# Shaping a nanobody against a helix of a uracil-DNA glycosylase-like protein

A tyrosine, the only aromatic residue of the site, sat midway along a helix rich in alanine, valine and leucine. Beside it lay a largely hydrophobic patch of strands and loops, with a few acidic residues around the edges. The target was a bacterial uracil-DNA glycosylase-like domain-containing protein, possibly a single domain of it, and the binder was a 115-residue nanobody.

Target sequence: MVITRAELESYRGQTLPDLVGPGLRLLFVGINPGLRAVAVGAPFGGGSNRFYPALFRAGITRAPIVASRGLSAEDRSELQQRGVGITSLVARASARADELDDAELVEGAVLLAAYRDVAIAAGIAVYDPPR

Starting nanobody: QVQLVESGGGLVQAGGSLRLSCAASGFTYPILVAAWYRQAPGKEREWVAAIFPGLGLIKYADSVKGRFTISRDNAKNTVYLQMNSLKPEDTAVYYCYVLSRRQYWGQGTQVTVSA

Modelled complex:
Amino acid sequence: MVITRAELESYRGQTLPDLVGPGLRLLFVGINPGLRAVAVGAPFGGGSNRFYPALFRAGITRAPIVASRGLSAEDRSELQQRGVGITSLVARASARADELDDAELVEGAVLLAAYRDVAIAAGIAVYDPPR
Amino acid sequence: QVQLVESGGGLVQAGGSLRLSCAASGFTYPILVAAWYRQAPGKEREWVAAIFPGLGLIKYADSVKGRFTISRDNAKNTVYLQMNSLKPEDTAVYYCYVLSRRQYWGQGTQVTVSA
């Protein structure tokens, strides 16, 4: 399914729910979701995103998850069972992080650092998503 | 405008209990983290317990696990720390911490546990 640029823009400012479950061990924290991730209903659901292939190469998932059409119930269950969480600190979507104004970017980075500090103190493994 | 007001500290004998409260007001953004830290004389401030509301997760430092309980009353906008089976090594100033759009710290409340 090809999503037009105009359709992607209609998702600007919309939100994407966190992926979390009991037994969280590995938390991936981003600043905000991209337009394609919101459109397909999957964090890191952009076409060239390397996140899910990296999870497979690390042995976290049994097969590469294909998130371009959204996460299936089976995909969500596997991630939750493996203790994987994905959260965004700023909920509103944009095409790229540099489309946030400078003040929003500085606020997001400071907030991410503070969140990460508490999570690390609490013994939660916190990872940046792969590029 | 944003305020964190701690209460409930005091002097207690070893084996006793105290309940700390942190009344939060003036927040207009979601709370991402609510936590307690403590600092004993001559030591660095250390994390004690945290709630991550968006994750549905509660965590404790090993030194307090099983004895302390962090909780939150959303209706009263208050975070609690129930401290049971207190030991002299729990003596410290306890600080409430809230992360929302920024970090916010309370002024601290003294807890002293005598032998």

Numbering runs sequentially along each chain, without an antibody scheme. All structures and effects here were computed, with each verdict resting on a predicted interface and none on an experiment.

At the start, the nanobody's L32, V33, W47, F52, Y97, L99 and Q103 covered the target helix around that tyrosine, Y115, and its R101 paired with target E107. From CDR2, L55 and L57 reached the neighboring patch at target V20, L24 and L27. Each round mutated the template, meaning the best nanobody so far, which changed only when a variant outranked it.

## Round 1: A50H + G54D

In CDR2, A50 grazed target V118, and G54 lay at the edge of target D18. The double mutant ranked far lower, and no reliable binding mode emerged. Histidine may have crowded the helix, or aspartate may have repelled D18.

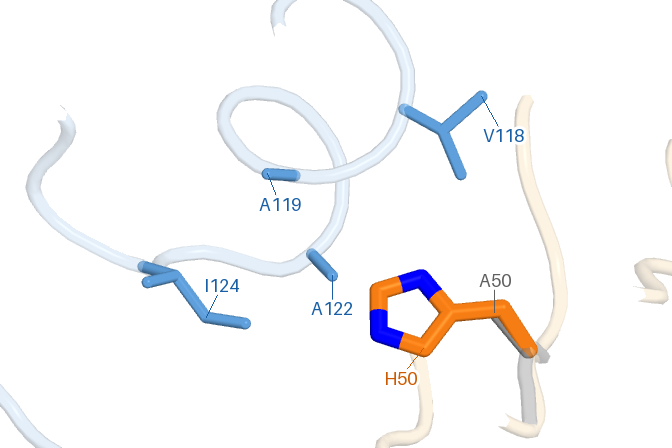
A50H overlaid on the template's pose near target V118, A119, A122 and I124, with the old side chain gray, the new one orange and the target residues blue. These views use one predicted model apiece and draw its polar contacts as dashes; a bond that most other predictions lack is treated as absent in the text.

## Round 2: Y97R

Y97 of CDR3 rested against target V118. Replacing it was predicted to be neutral, so the template kept its tyrosine. The arginine retained V118, reached A114 and formed a salt bridge with D117. Elsewhere, nanobody R102 paired with target E107, while F52 lost target A122. The new charge pairs may have repaid little more than their desolvation cost.

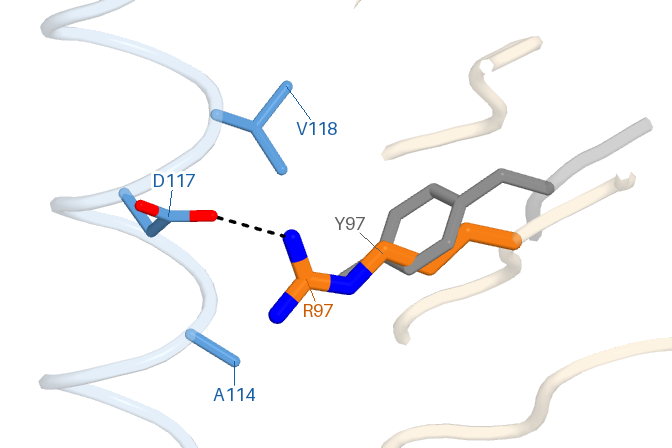
Y97R beside target A114, D117 and V118.

## Round 3: L32W + A50V

L32 of CDR1 lay against target L111 and Y115, while A50 only just reached V118. The calculation disfavored the pair. W32 exchanged target L111 for L89 and kept Y115, and V50 settled against V118. Either larger side chain could have disturbed the fit along the helix.

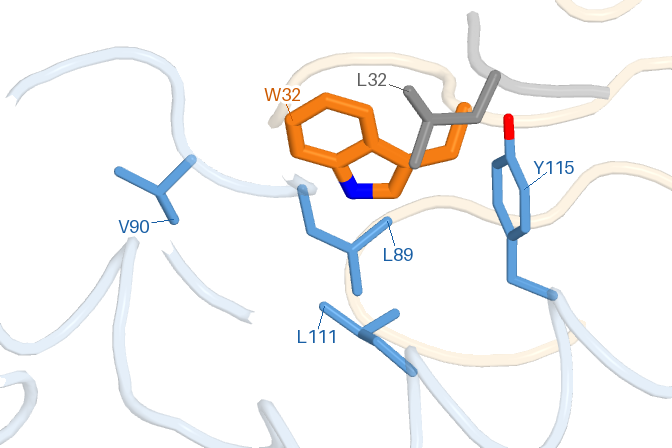
L32W among target L89, V90, L111 and Y115.

## Round 4: L99I

L99 of CDR3 contacted target L111, A114 and Y115. The isoleucine variant ranked higher and became the template.

I99 held on to A114 and Y115, and nanobody L32 shifted from target L111 to L89. The nanobody also lost the R101 salt bridge to E107 and the Q103 contact with A114. These changes, mostly losses, did not explain the gain.

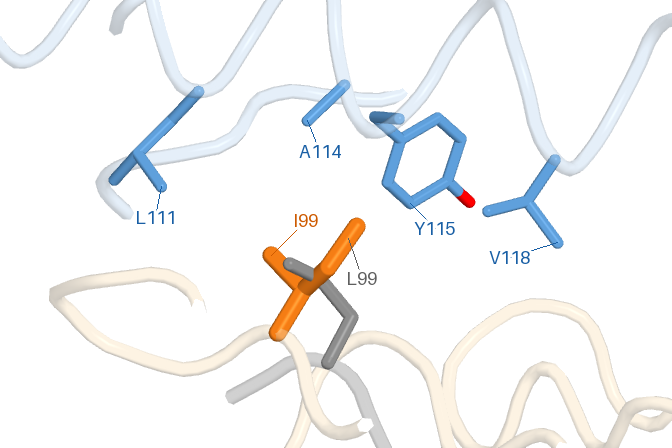
L99I against target L111, A114, Y115 and V118.

## Round 5: G54H + L55M + R101Y

G54 bordered target D18, L55 covered V20, L27 and T87, and R101 now only skimmed E104 and L111. Predicted affinity was much lower.

H54 hydrogen-bonded to target T87 and Y115, M55 added D18, and Y101 leaned on E107, but nanobody L57 came away from target L24. The new bonds may have come at the price of displacing CDR2, although no single mutation could be blamed.

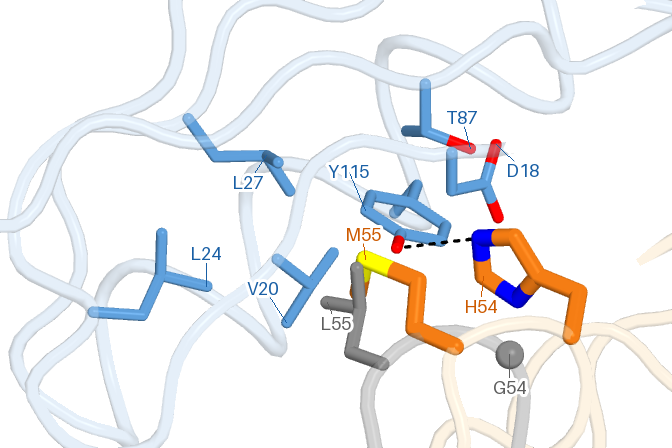
G54H + L55M with target D18, V20, L24, L27, T87 and Y115.

## Round 6: L32T + L55M

L32 sat against target L89 and Y115, and L55 against V20, L27 and T87. This combination was strongly disfavored by the calculation, which could not place the nanobody with confidence. A small polar threonine and a flexible methionine plausibly loosened two hydrophobic contacts at once.

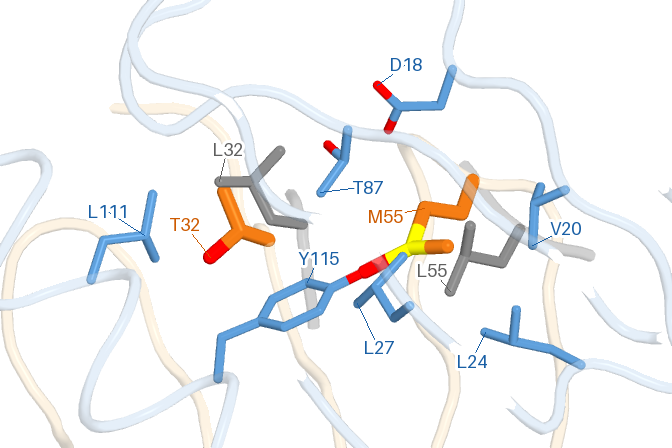
L32T + L55M near target V20, L27, T87, L111 and Y115.

## Round 7: G54K + I99L

G54 offered no side chain to nearby target D18, and I99 touched A114 and Y115. The variant ranked about level with the template, which was retained.

K54 formed a salt bridge with target D18 and hydrogen bonds to T87 and the S88 backbone, while L99 restored the original CDR3 contacts. Since leucine had ranked below isoleucine in round 4, the lysine probably offset the reversion.

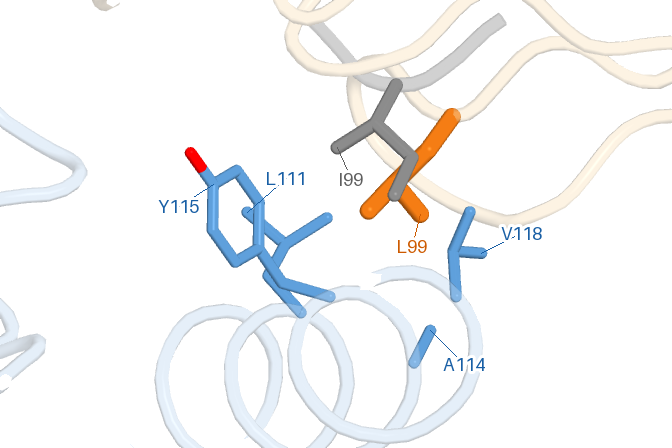
I99L against target L111, A114, Y115 and V118.

## Round 8: Y29R + L32F + K59E

Y29 hydrogen-bonded to the backbone of target L89, L32 contacted L89 and Y115, and K59 lay on A122. Together the mutations were predicted to be highly deleterious, leaving no dependable model of the complex. Possible causes included loss of the tyrosine's bond, crowding at position 32 and a new negative charge facing an acidic site.

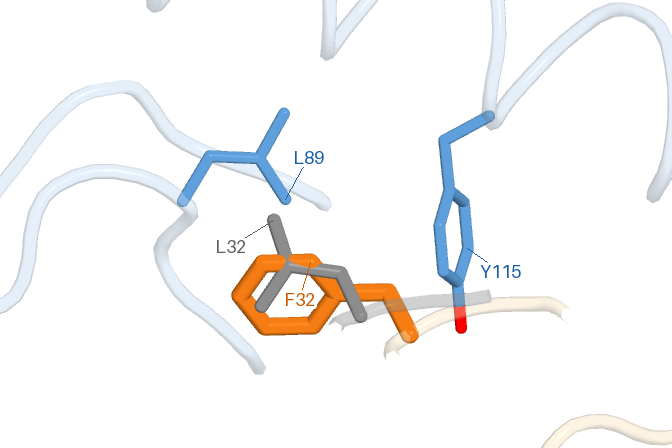
L32F beside target L89 and Y115.

## Round 9: L55F + Q103V

L55 occupied the patch of target V20, L27 and T87, whereas Q103 merely brushed V110, L111 and A114. The mutant ranked far below the template. F55 kept the leucine's partners and added D18, and V103 remained peripheral, so the contacts gave no clear reason for the drop.

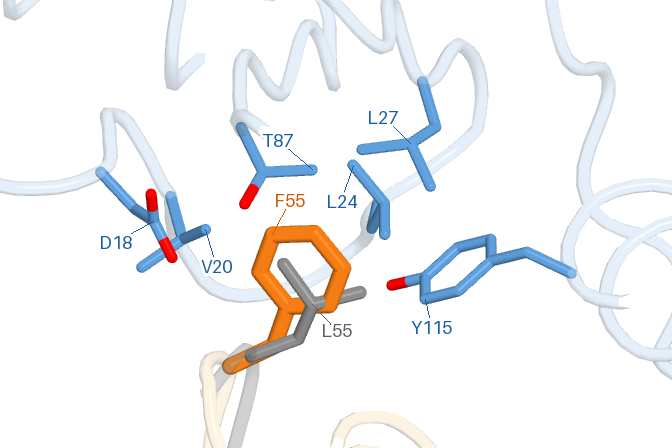
L55F with target D18, V20, L27, T87 and Y115.

## Round 10: G54Y + L55K

G54 lay close to target D18, with L55 next to it on V20, L27 and T87. Predicted affinity fell sharply, and the nanobody's placement became uncertain. Burying a lysine's charge on that patch was a likely cost, though the bulky tyrosine may have contributed.

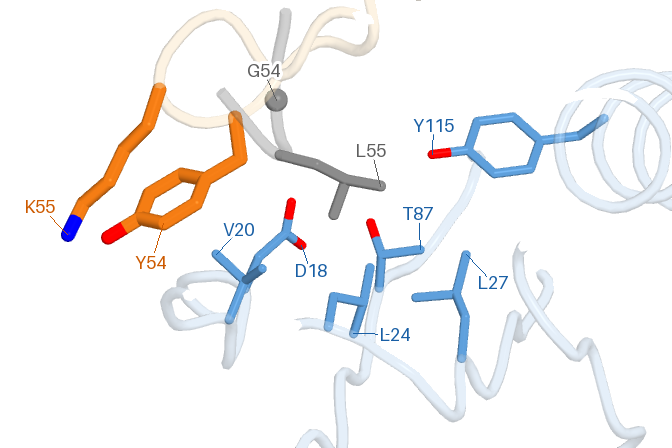
G54Y + L55K overlaid on the template's pose near target D18, V20, L27 and T87.

## Round 11: Y29F + Y97M + R101Y

Y29 bonded to the target's L89 backbone, Y97 rested on V118, and R101 made glancing contact with E104 and L111. The calculation heavily disfavored this set.

Lacking the hydroxyl, F29 had no stable partner. M97 scarcely reached target V118, and Y101 stayed at the margin. The lost hydrogen bond and thinner packing could both have mattered.

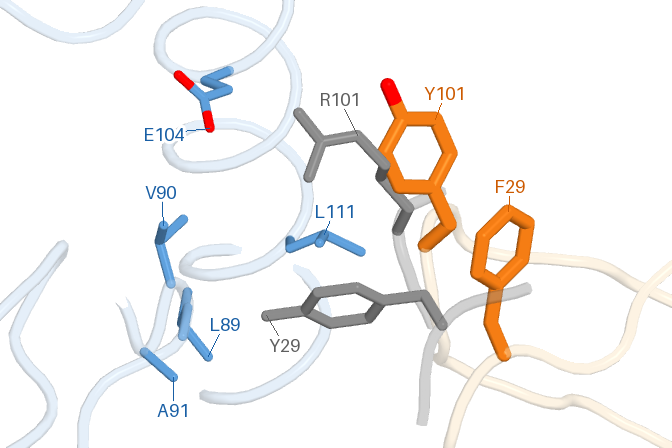
Y29F + R101Y with target L89, V90, A91, E104 and L111.

## Round 12: L32I + G54K + L55W

L32 contacted target L89 and Y115, G54 grazed D18, and L55 covered V20, L27 and T87. The combination was predicted to be beneficial, and all three mutations entered the template.

I32 moved onto target L111, and K54 formed a salt bridge with D18. W55 spanned V20, L27, T87 and Y115 while also packing against D18 and hydrogen-bonding to it. Nanobody L57 gained target P22 and K59 bonded to the L24 backbone, although F52 lost Y115.

An indole offers a broad nonpolar face and an NH donor, which phenylalanine lacks. That may have suited a greasy patch edged by aspartate, but the credit belonged to the three mutations jointly.

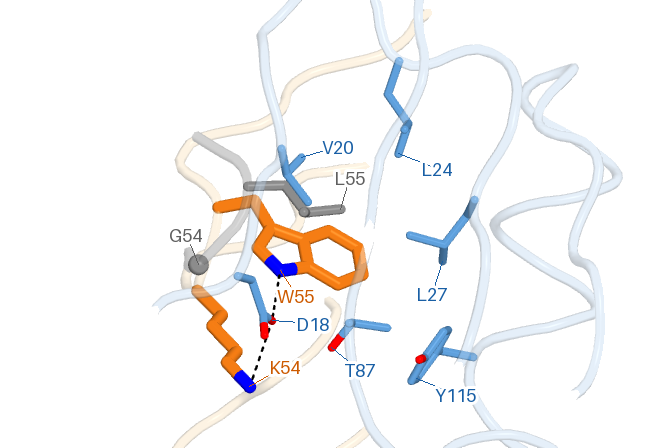
G54K + L55W with target D18, V20, L24, L27, T87 and Y115.

## Round 13: K54G + W55I

K54 and W55 both engaged target D18, with the tryptophan extending across the patch to Y115. Replacing them gave a design that ranked far lower.

The salt bridge and the indole's hydrogen bond disappeared, and I55 reached neither L27 nor Y115 of the target. Nanobody L57 left target P22 and L24, and K59 lost its backbone bond. Because I32 was still present, the result suggested that the K54 and W55 pair helped seat CDR2.

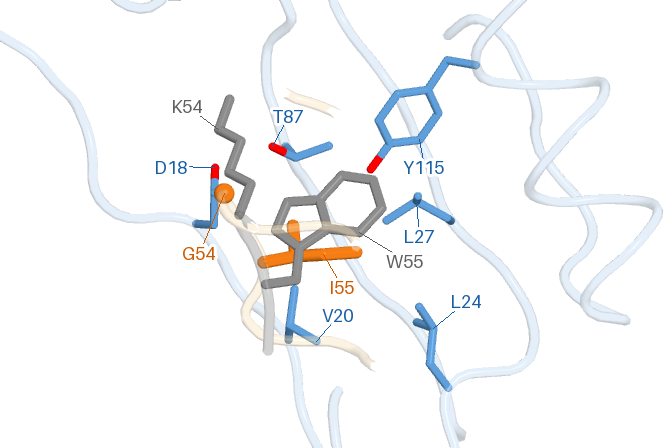
K54G + W55I near target D18, V20, L27, T87 and Y115.

## Round 14: I32L + R101N

I32 packed against target L111, which R101 touched only lightly. The predicted affinity of this variant was lower. L32 still met L111 and N101 remained marginal, but nanobody K59 lost its bond to the target's L24 backbone. A subtle shift of the whole binder was possible, though the local contacts explained little.

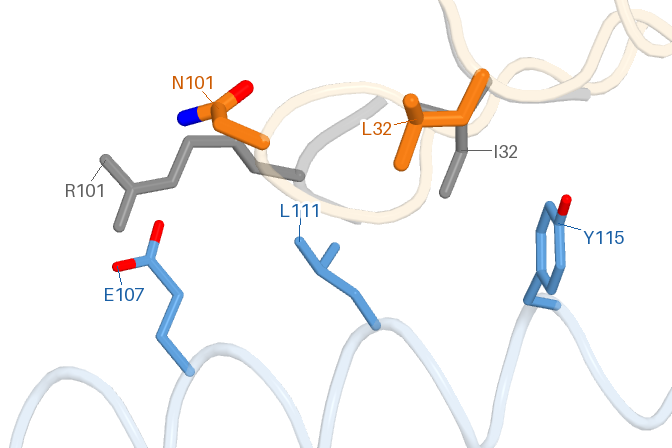
I32L + R101N beside target E107, L111 and Y115.

## Round 15: I32E + F52S + S100T

I32 lay on target L111, F52 covered V118 and A119, and S100 skirted L111. These changes were predicted to be severely deleterious, and no trustworthy pose was found. Placing a carboxylate against the nonpolar helix face while removing an aromatic ring probably undermined the center of the interface.

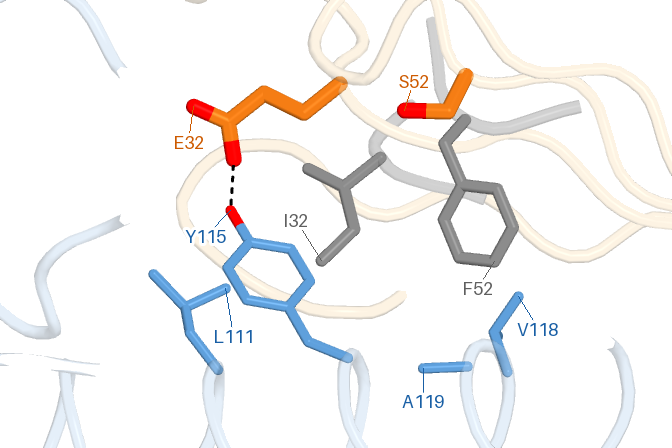
I32E + F52S with target L111, Y115, V118 and A119.

## Round 16: Y97R + I99N

Y97 contacted target V118, and I99 sat against A114 and Y115. The calculation favored the pair, and both were carried forward.

R97 kept V118 and formed a salt bridge with target D117, while N99 stayed on A114 and hydrogen-bonded to its backbone. Nanobody I32 gained target A114, and F52 regained Y115 as V33 lost it. Y97R alone had been neutral in round 2, so the gain may have come from N99, from the two together or from the altered template.

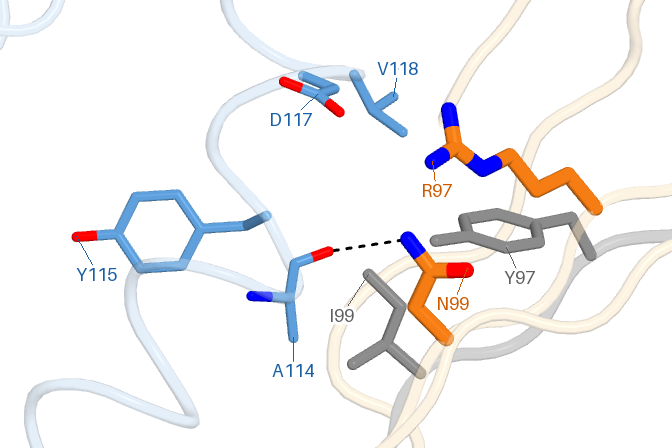
Y97R + I99N against target A114, Y115, D117 and V118.

## The final design and what the target wants

The round 16 design was the best overall. Carrying L32I + G54K + L55W + Y97R + L99N, it ranked far higher than the starting nanobody, and its interface was predicted with confidence.

Final nanobody: QVQLVESGGGLVQAGGSLRLSCAASGFTYPIIVAAWYRQAPGKEREWVAAIFPKWGLIKYADSVKGRFTISRDNAKNTVYLQMNSLKPEDTAVYYCRVNSRRQYWGQGTQVTVSA

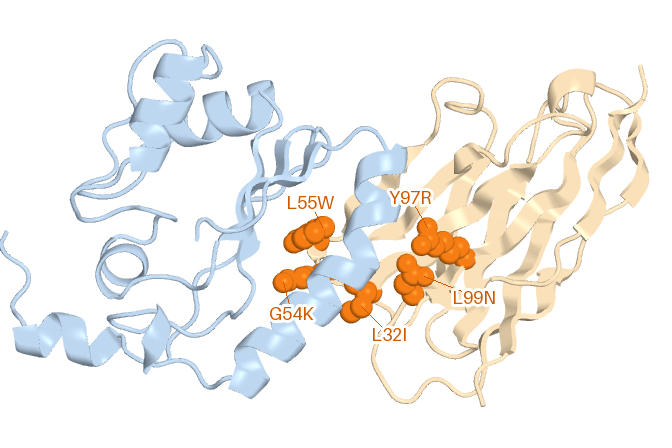
The final complex, with the target pale blue, the nanobody pale orange and the side chains that differ from the start as orange spheres.

Along the helix, the predictions favored a hydrophobic cover from target L111 through Y115 to A122, supplied by the binder's compact I32 and V33 and aromatic W47 and F52. On the adjoining patch they favored lysine at 54 together with tryptophan at 55, both engaging target D18 while the indole covered V20, L27 and T87. Binder L57 and K59 held the target loop at P22 and L24.

Polar groups fitted where they had partners: binder R97 with target D117, N99 with the A114 backbone, and R101 with E107. Extra salt bridges or hydrogen bonds did not by themselves ensure a higher rank.

The predictions argued against designs with aromatic, polar or charged residues at binder position 32, larger residues at 50, or methionine, phenylalanine, isoleucine or lysine at 55. They also disfavored those that replaced the binder's Y29, F52 or K59. All of these changes came in combination with others, so their individual costs remained uncertain.